The target, a type II toxin-antitoxin system HicA family toxin from Methanospirillum (possibly one domain of it): MPSRKFVALLTKGNARLIRQRGTSHAIFERISGGIKYHAPVVMAKDELSSHYMLIVLRQLGFTDDEIEDLLG

The starting binder, a 119-residue nanobody: QVQLVESGGGLVQAGGTLKLSCAASGSISSLLLLAWYRQAPGKQRELVASILRGGYIDYADSVKGRFTISKDNAENTLYLRMNSLKPEDTAVYYCKALESRRRRLYDYWGQGTQVTVSS

Residues are numbered sequentially along each chain, not by an antibody scheme. The site spanned helices and loops of the target, combining nonpolar Leu54, Ile67 and Leu71 with acidic Asp64, Asp65 and Glu68, the N-terminus, and a mostly polar stretch from Glu47 to His51. The nanobody met it with all three binding loops (CDR1 to CDR3) and part of its framework. All structures and binding effects here are computed, not measured, and may be mistaken.

Each round made swaps in the current lead, the best binder so far, and these were kept only if the prediction improved.

## Round 1: positions 50, 53 and 54

Asparagine in place of Ser50, histidine in place of Arg53 and tyrosine in place of Gly54, all in CDR2, were strongly disfavored by the calculation. No reliable complex emerged. Binder Ser50 had hydrogen-bonded to target Ser50, and Arg53 had formed a salt bridge with target Glu68. A shorter, mostly neutral histidine would probably lose that bridge, while tyrosine may have crowded target Leu71 and Gly72.

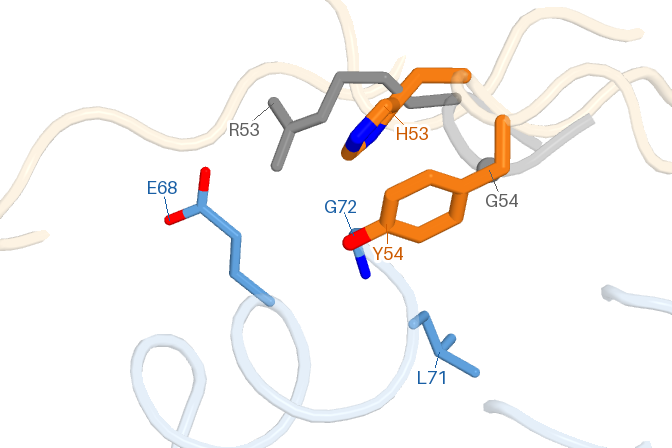
Binder Tyr54 and His53 overlaid on the earlier pose, with old side chains gray, new ones orange and target Glu68, Leu71 and Gly72 blue. Only one of the repeated predictions is pictured each time, with dashes for its possible hydrogen bonds; the description keeps to bonds found in a majority of the models.

## Round 2: positions 32, 100 and 103

With isoleucine in place of Leu32, leucine in place of Ser100 and tyrosine in place of Arg103, the nanobody was predicted to bind far more weakly. Its placement became uncertain. Leu32 in CDR1 had rested on target Glu68 and Leu71; in CDR3, Ser100 had hydrogen-bonded to that glutamate and Arg103 had touched target Asp65. Added bulk and lost positive charge may have suited this acidic patch poorly.

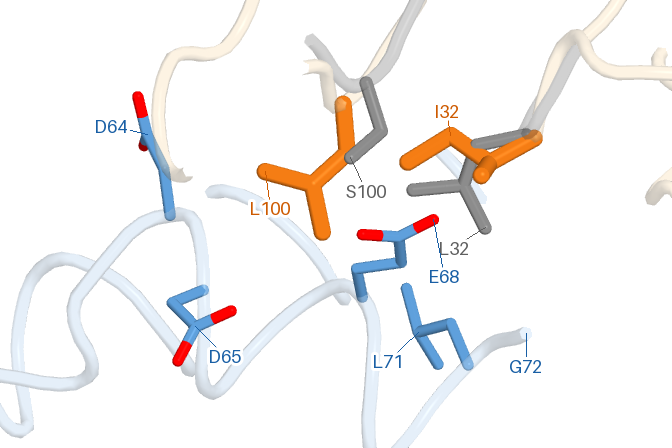
Binder Ile32 and Leu100 overlaid on the earlier pose, near target Asp65, Glu68 and Leu71.

## Round 3: position 33

Isoleucine in place of Leu33 was favored by the calculation, and the variant became the current lead. This CDR1 leucine had only grazed target Ser50 and Leu54, whereas isoleucine packed against both. The two side chains are equal in size, so moving the branch nearer the backbone probably improved the fit.

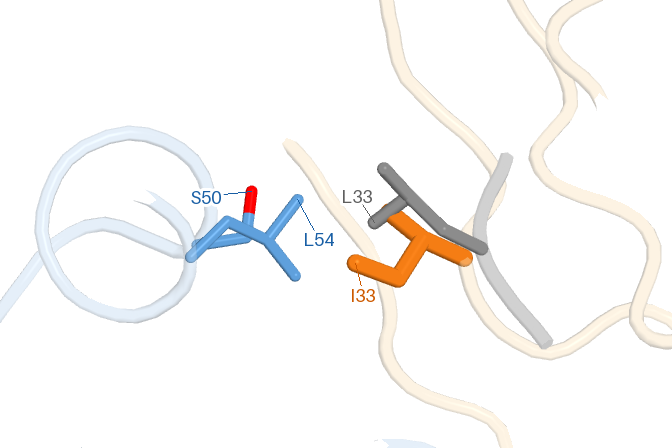
Isoleucine in place of binder Leu33, beside target Ser50 and Leu54.

## Round 4: positions 50, 57 and 103

The calculation strongly disfavored asparagine in place of Ser50, leucine in place of Ile57 and lysine in place of Arg103. It found no dependable binding arrangement. The original residues had met target Ser50, Glu47 (lightly) and Asp65, respectively. Asparagine, also present in round 1, may have disrupted the serine-to-serine hydrogen bond, but it was not tested alone.

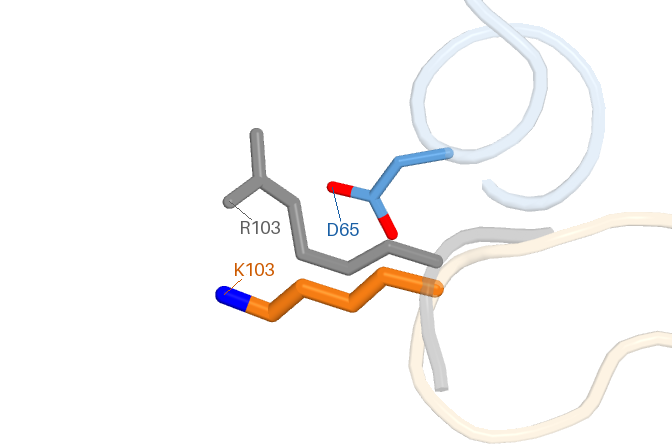
Lysine in place of binder Arg103, beside target Asp65.

## Round 5: positions 56 and 105

Much weaker binding was predicted for arginine in place of Tyr56 together with tyrosine in place of Leu105. The variant could not be positioned reliably. Tyr56 in CDR2 had covered target Met1, Pro2 and Lys5, where arginine might meet charge repulsion. Leu105 in CDR3 had fitted against target Asp64 and Ile67, where a ring might be too large.

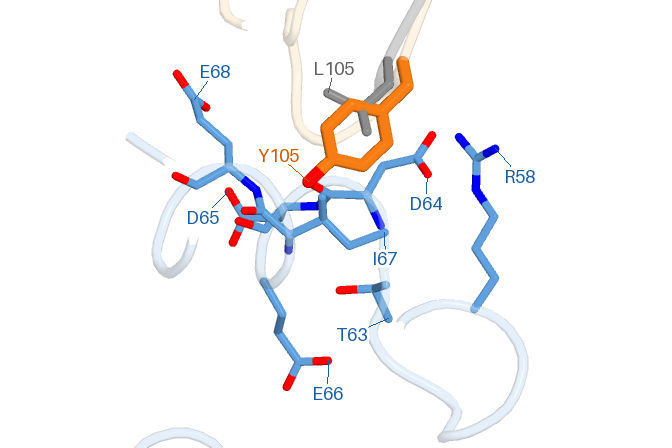
Binder Tyr105 overlaid on the earlier pose, near target Arg58, Asp64 and Ile67.

## Round 6: positions 56 and 100

Histidine in place of Tyr56 and alanine in place of Ser100 were heavily disfavored by the calculation. Histidine gained a hydrogen bond to the backbone of target Met1 but lost the packing on target Pro2 and Lys5. Alanine touched target Glu68 without serine's hydrogen bond. Binder Asp58 and Tyr59 also lost hydrogen bonds to target Ser50 and Glu47, suggesting a wider loosening of CDR2.

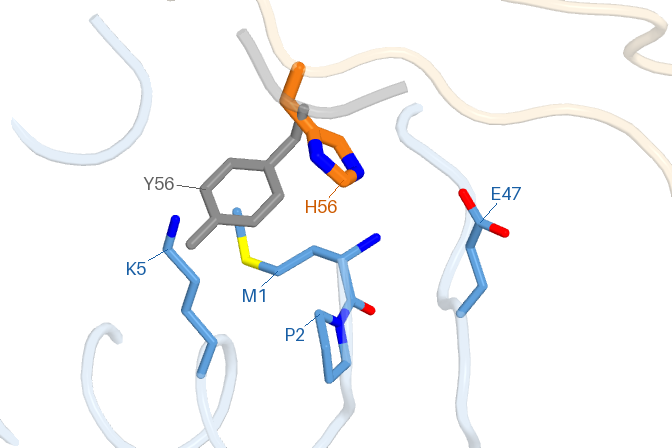
Histidine in place of binder Tyr56, with target Met1, Pro2, Lys5 and Glu47.

## Round 7: positions 100 and 103

With proline in place of Ser100 and lysine in place of Arg103, the nanobody was predicted to bind more tightly, and both swaps were kept. Proline lay against target Glu68 and lysine against target Asp65. Serine's hydrogen bond was gone, so it was evidently dispensable here. The contacts do not explain the gain, although proline may have stiffened CDR3 in a useful shape.

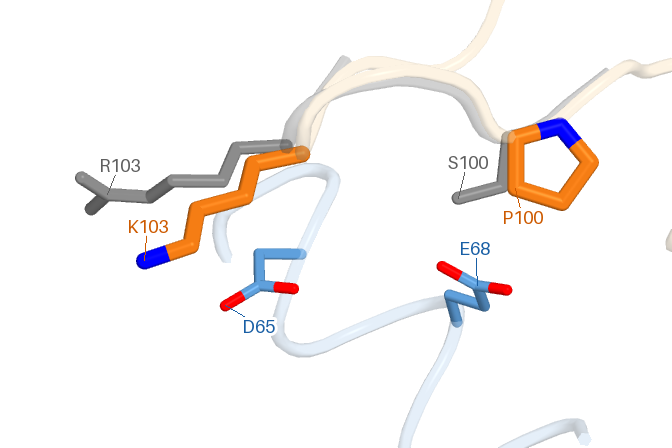
New binder residues Pro100 and Lys103, with target Asp65 and Glu68.

## Round 8: positions 100 and 105

Histidine in place of both Pro100 and Leu105 was strongly disfavored by the calculation. No trustworthy model of the complex resulted. Proline had packed against target Glu68, and leucine against target Asp64 and Ile67. Polar rings may have fitted these surfaces poorly, and any stiffening from proline would have been lost.

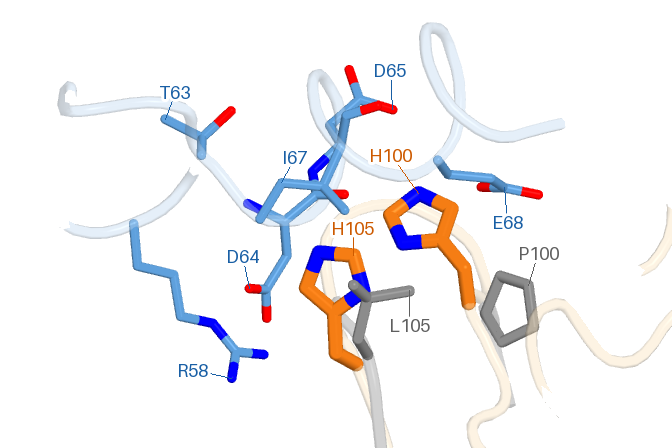
Binder His100 and His105 overlaid on the earlier pose, near target Asp64, Ile67 and Glu68.

## Round 9: positions 52 and 98

A variant with phenylalanine in place of Leu52 and glutamate in place of Leu98 was predicted to bind much more weakly. Its orientation was unresolved. Leu52 in CDR2 had skimmed target Met1, Ser50, Met53 and Leu71, while Leu98 in CDR3 had pressed on target Leu54. Burying a charge against that leucine would probably be costly, though phenylalanine's bulk may also have mattered.

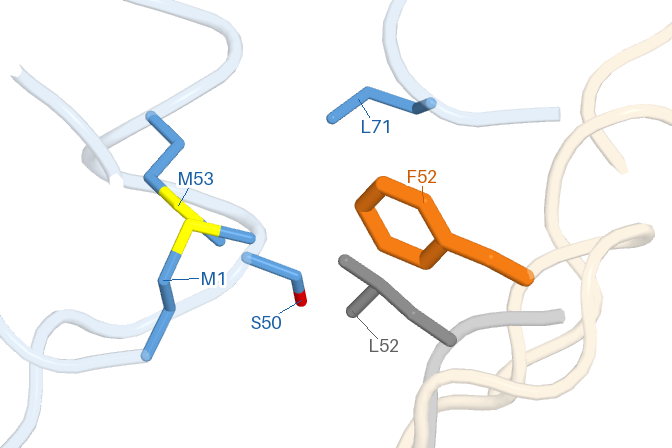
Phenylalanine in place of binder Leu52, with target Met1, Ser50, Met53 and Leu71.

## Round 10: positions 31, 54 and 56

The calculation favored methionine in place of Leu31, alanine in place of Gly54 and tryptophan in place of Tyr56, and all three entered the current lead. Tryptophan covered target Met1, Pro2 and Lys5, whereas tyrosine in the preceding lead missed the proline. Binder Ala54 made only glancing contact, and Met31 nothing consistent. Elsewhere, binder Leu47 gained packing on target His51, and Arg53 a hydrogen bond to the backbone of target Gly72. The broader ring plausibly helped, but its share was not isolated.

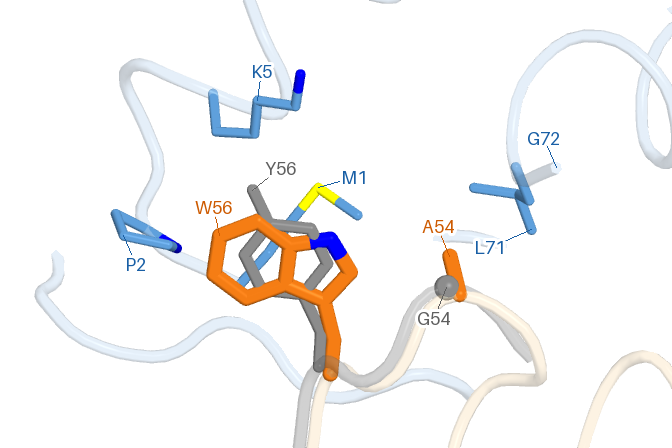
New binder residues Trp56 and Ala54, with target Met1, Pro2, Lys5, Leu71 and Gly72.

## Round 11: positions 32, 50 and 105

Tyrosine in place of Leu32, aspartate in place of Ser50 and isoleucine in place of Leu105 gave far weaker predicted binding. With no reliable complex, the cause remained open. Tyrosine might crowd target Glu68 and Leu71, aspartate would bring a charge beside target Ser50, and isoleucine might fit less well against target Asp64 and Ile67.

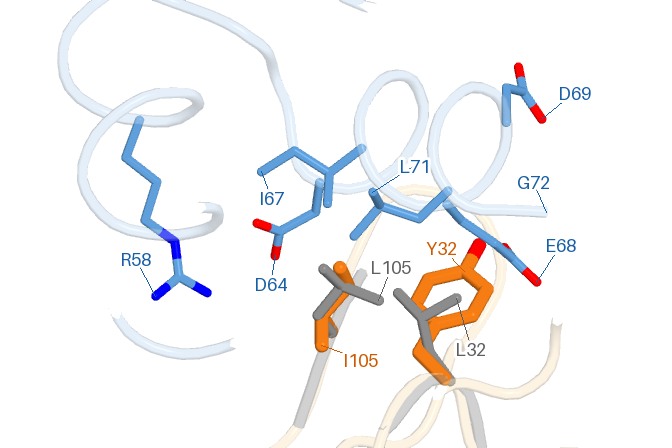
Binder Tyr32 and Ile105 overlaid on the earlier pose, near target Asp64, Ile67, Glu68 and Leu71.

## Round 12: position 33

Threonine in place of Ile33 was disfavored by the calculation. It lost contact with target Leu54 and only brushed target Ser50. Binder Leu52 gained packing on that serine, but Arg53 lost its bond to target Gly72. Threonine branches like isoleucine yet is smaller and more polar, so nonpolar bulk appeared to matter as well as shape.

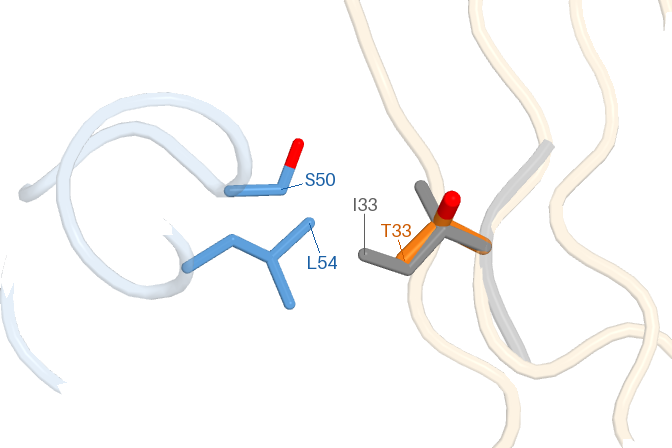
Threonine in place of binder Ile33, beside target Ser50 and Leu54.

## Round 13: positions 52, 104 and 105

With threonine in place of both Leu52 and Arg104, and tryptophan in place of Leu105, the nanobody was predicted to bind far more weakly. No convincing placement was found. Leu52 and Arg104 had made only faint contacts, so the likeliest difficulty was accommodating tryptophan against target Asp64 and Ile67, though the threonines may have contributed.

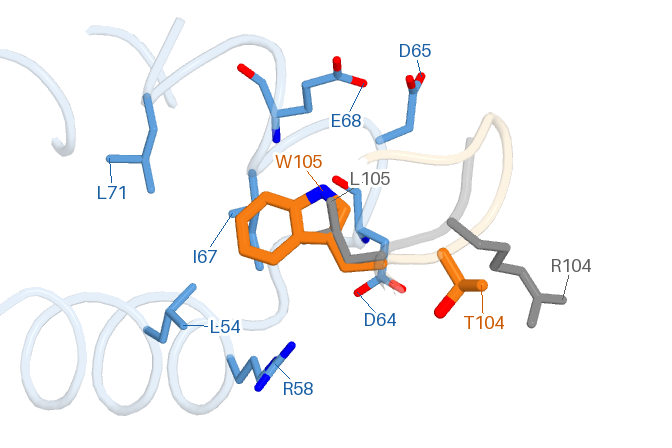
Binder Trp105 and Thr104 overlaid on the earlier pose, near target Arg58, Asp64 and Ile67.

## Round 14: position 98

The calculation strongly disfavored phenylalanine in place of Leu98. The ring still met target Leu54, and binder Leu52 gained packing on target Leu71. However, framework Tyr37 lost its hydrogen bond to target His51, Leu47 its packing on that histidine, and Arg53 its bond to target Gly72. The larger side chain may have nudged the partners out of alignment.

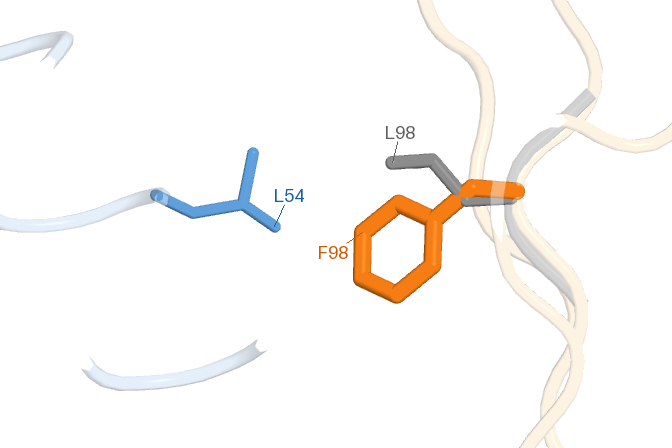
Phenylalanine in place of binder Leu98, beside target Leu54.

## Round 15: positions 50, 54 and 103

Much weaker binding was predicted with alanine in place of Ser50, asparagine in place of Ala54 and tyrosine in place of Lys103. Asparagine gained a hydrogen bond to the backbone of target Leu71, but alanine forfeited the one to target Ser50, and tyrosine met target Asp65 without a positive charge. Binder Ile33, Arg53 and Tyr59 each lost a contact too, so the new bond was apparently outweighed.

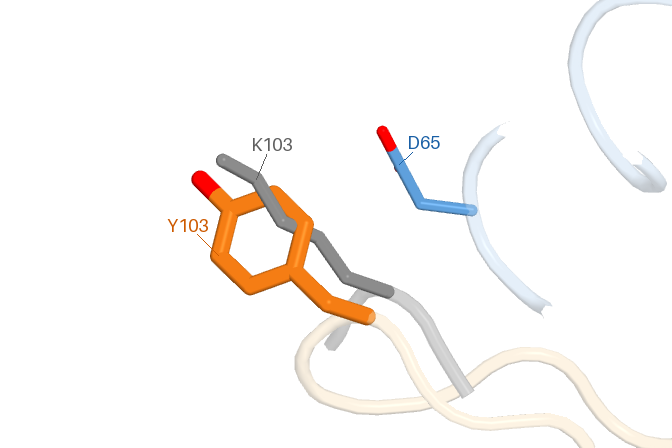
Tyrosine in place of binder Lys103, beside target Asp65.

## Round 16: positions 52 and 59

Methionine in place of Leu52 and phenylalanine in place of Tyr59 left predicted binding about the same, and neither swap was kept. Flexible methionine packed against target Met1, Ser50, Met53 and Leu71, which leucine had only skimmed, yet the closer contact brought no evident gain. Position 59 retained its hydrogen bond to target Glu47, which came from the binder's backbone and needed no hydroxyl.

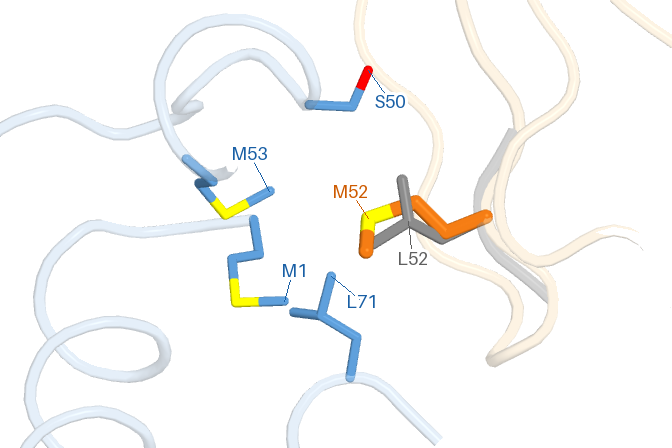
Methionine in place of binder Leu52, with target Met1, Ser50, Met53 and Leu71.

## Round 17: positions 54 and 58

Tyrosine in place of Ala54 and alanine in place of Asp58 were heavily disfavored by the calculation. Alanine still touched target Glu47 but lost aspartate's packing on target Ser49 and its hydrogen bond to the backbone of target Ser50. Tyrosine made only light contacts and may have disturbed its neighbors, since binder Arg53 lost its bond to target Gly72 and Trp56 parted from target Lys5.

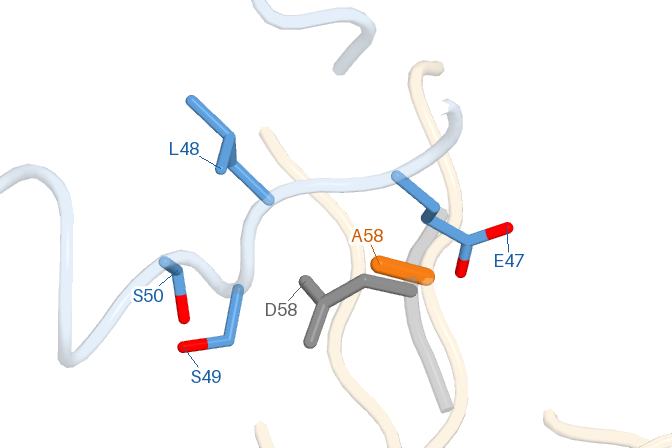
Alanine in place of binder Asp58, with target Glu47 through Ser50.

## Round 18: position 105

With only tyrosine in place of Leu105, the nanobody was predicted to bind far more weakly. This swap, paired with another in round 5, was enough by itself to leave the complex unresolved. Leucine had packed against target Asp64 and Ile67 while its backbone hydrogen-bonded to the aspartate. A long, rigid aromatic side chain probably could not preserve that arrangement.

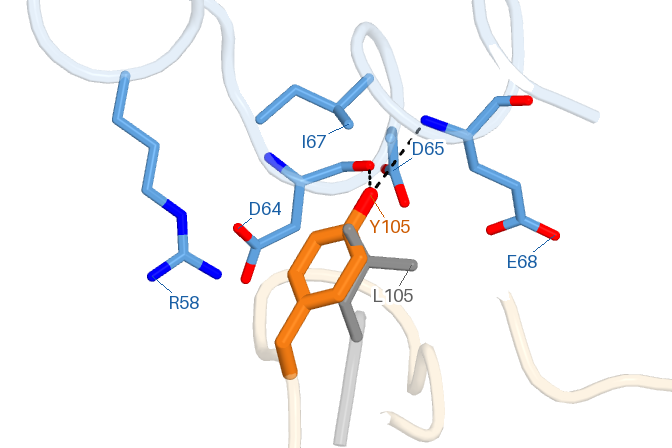
Tyrosine in place of binder Leu105, with target Arg58, Asp64 and Ile67.

## Round 19: positions 57, 58 and 96

The calculation strongly disfavored valine in place of Ile57, lysine in place of Asp58 and histidine in place of Lys96. Positions 57 and 96 had little or no target contact before or after. Binder Lys58 formed a salt bridge with target Glu47, but lysine cannot accept a hydrogen bond as aspartate does, and the bond to the backbone of target Ser50 disappeared. So did the serine-to-serine bond and the framework contacts with target His51, losses that probably exceeded the bridge's value.

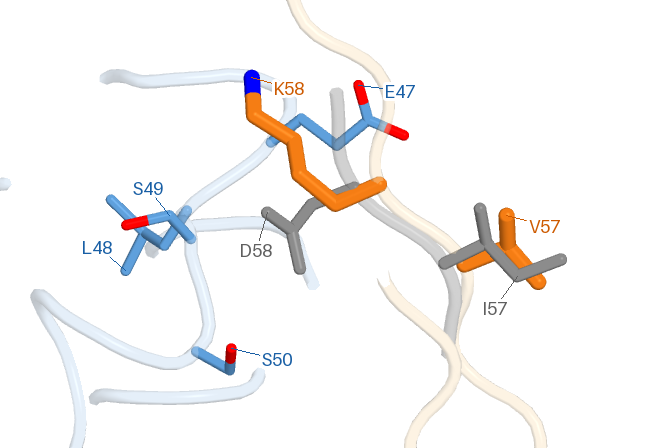
New binder residues Lys58 and Val57, with target Glu47 through Ser50.

## The resulting design

The best design was the lead from round 10, predicted to bind far more tightly than the start. It carried Met31, Ile33, Ala54, Trp56, Pro100 and Lys103.

Its sequence: QVQLVESGGGLVQAGGTLKLSCAASGSISSMLILAWYRQAPGKQRELVASILRAGWIDYADSVKGRFTISKDNAENTLYLRMNSLKPEDTAVYYCKALEPRRKRLYDYWGQGTQVTVSS

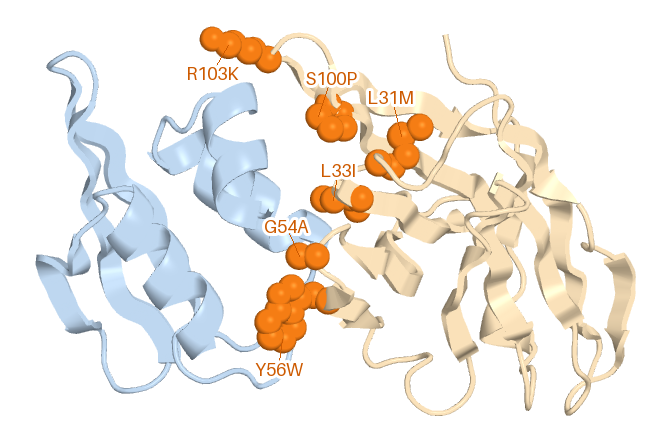
The final complex, with the target pale blue, the binder pale orange and the changed side chains as orange spheres.

## What this target wants from a binder

The predictions favored closely fitting aliphatic side chains against the target's helices: binder Ile33 and Leu98 on target Leu54, and binder Leu105 on target Asp64 and Ile67. Single swaps argued against leucine or threonine at 33, phenylalanine at 98 and tyrosine at 105.

The other preferences rested on combined swaps and were less certain. The calculation favored keeping binder Ser50 and Asp58 as hydrogen-bond partners for target Ser50, binder Leu32 against target Leu71, and positively charged Arg53 beside target Glu68. It also favored designs with a broad aromatic ring at 56 over the target's N-terminus, a small residue at 54, proline at 100 and lysine at 103 near target Asp65.

Above all, the predictions argued against gaining one contact at the expense of the surrounding network, including the hold of framework Tyr37 and Leu47 on target His51.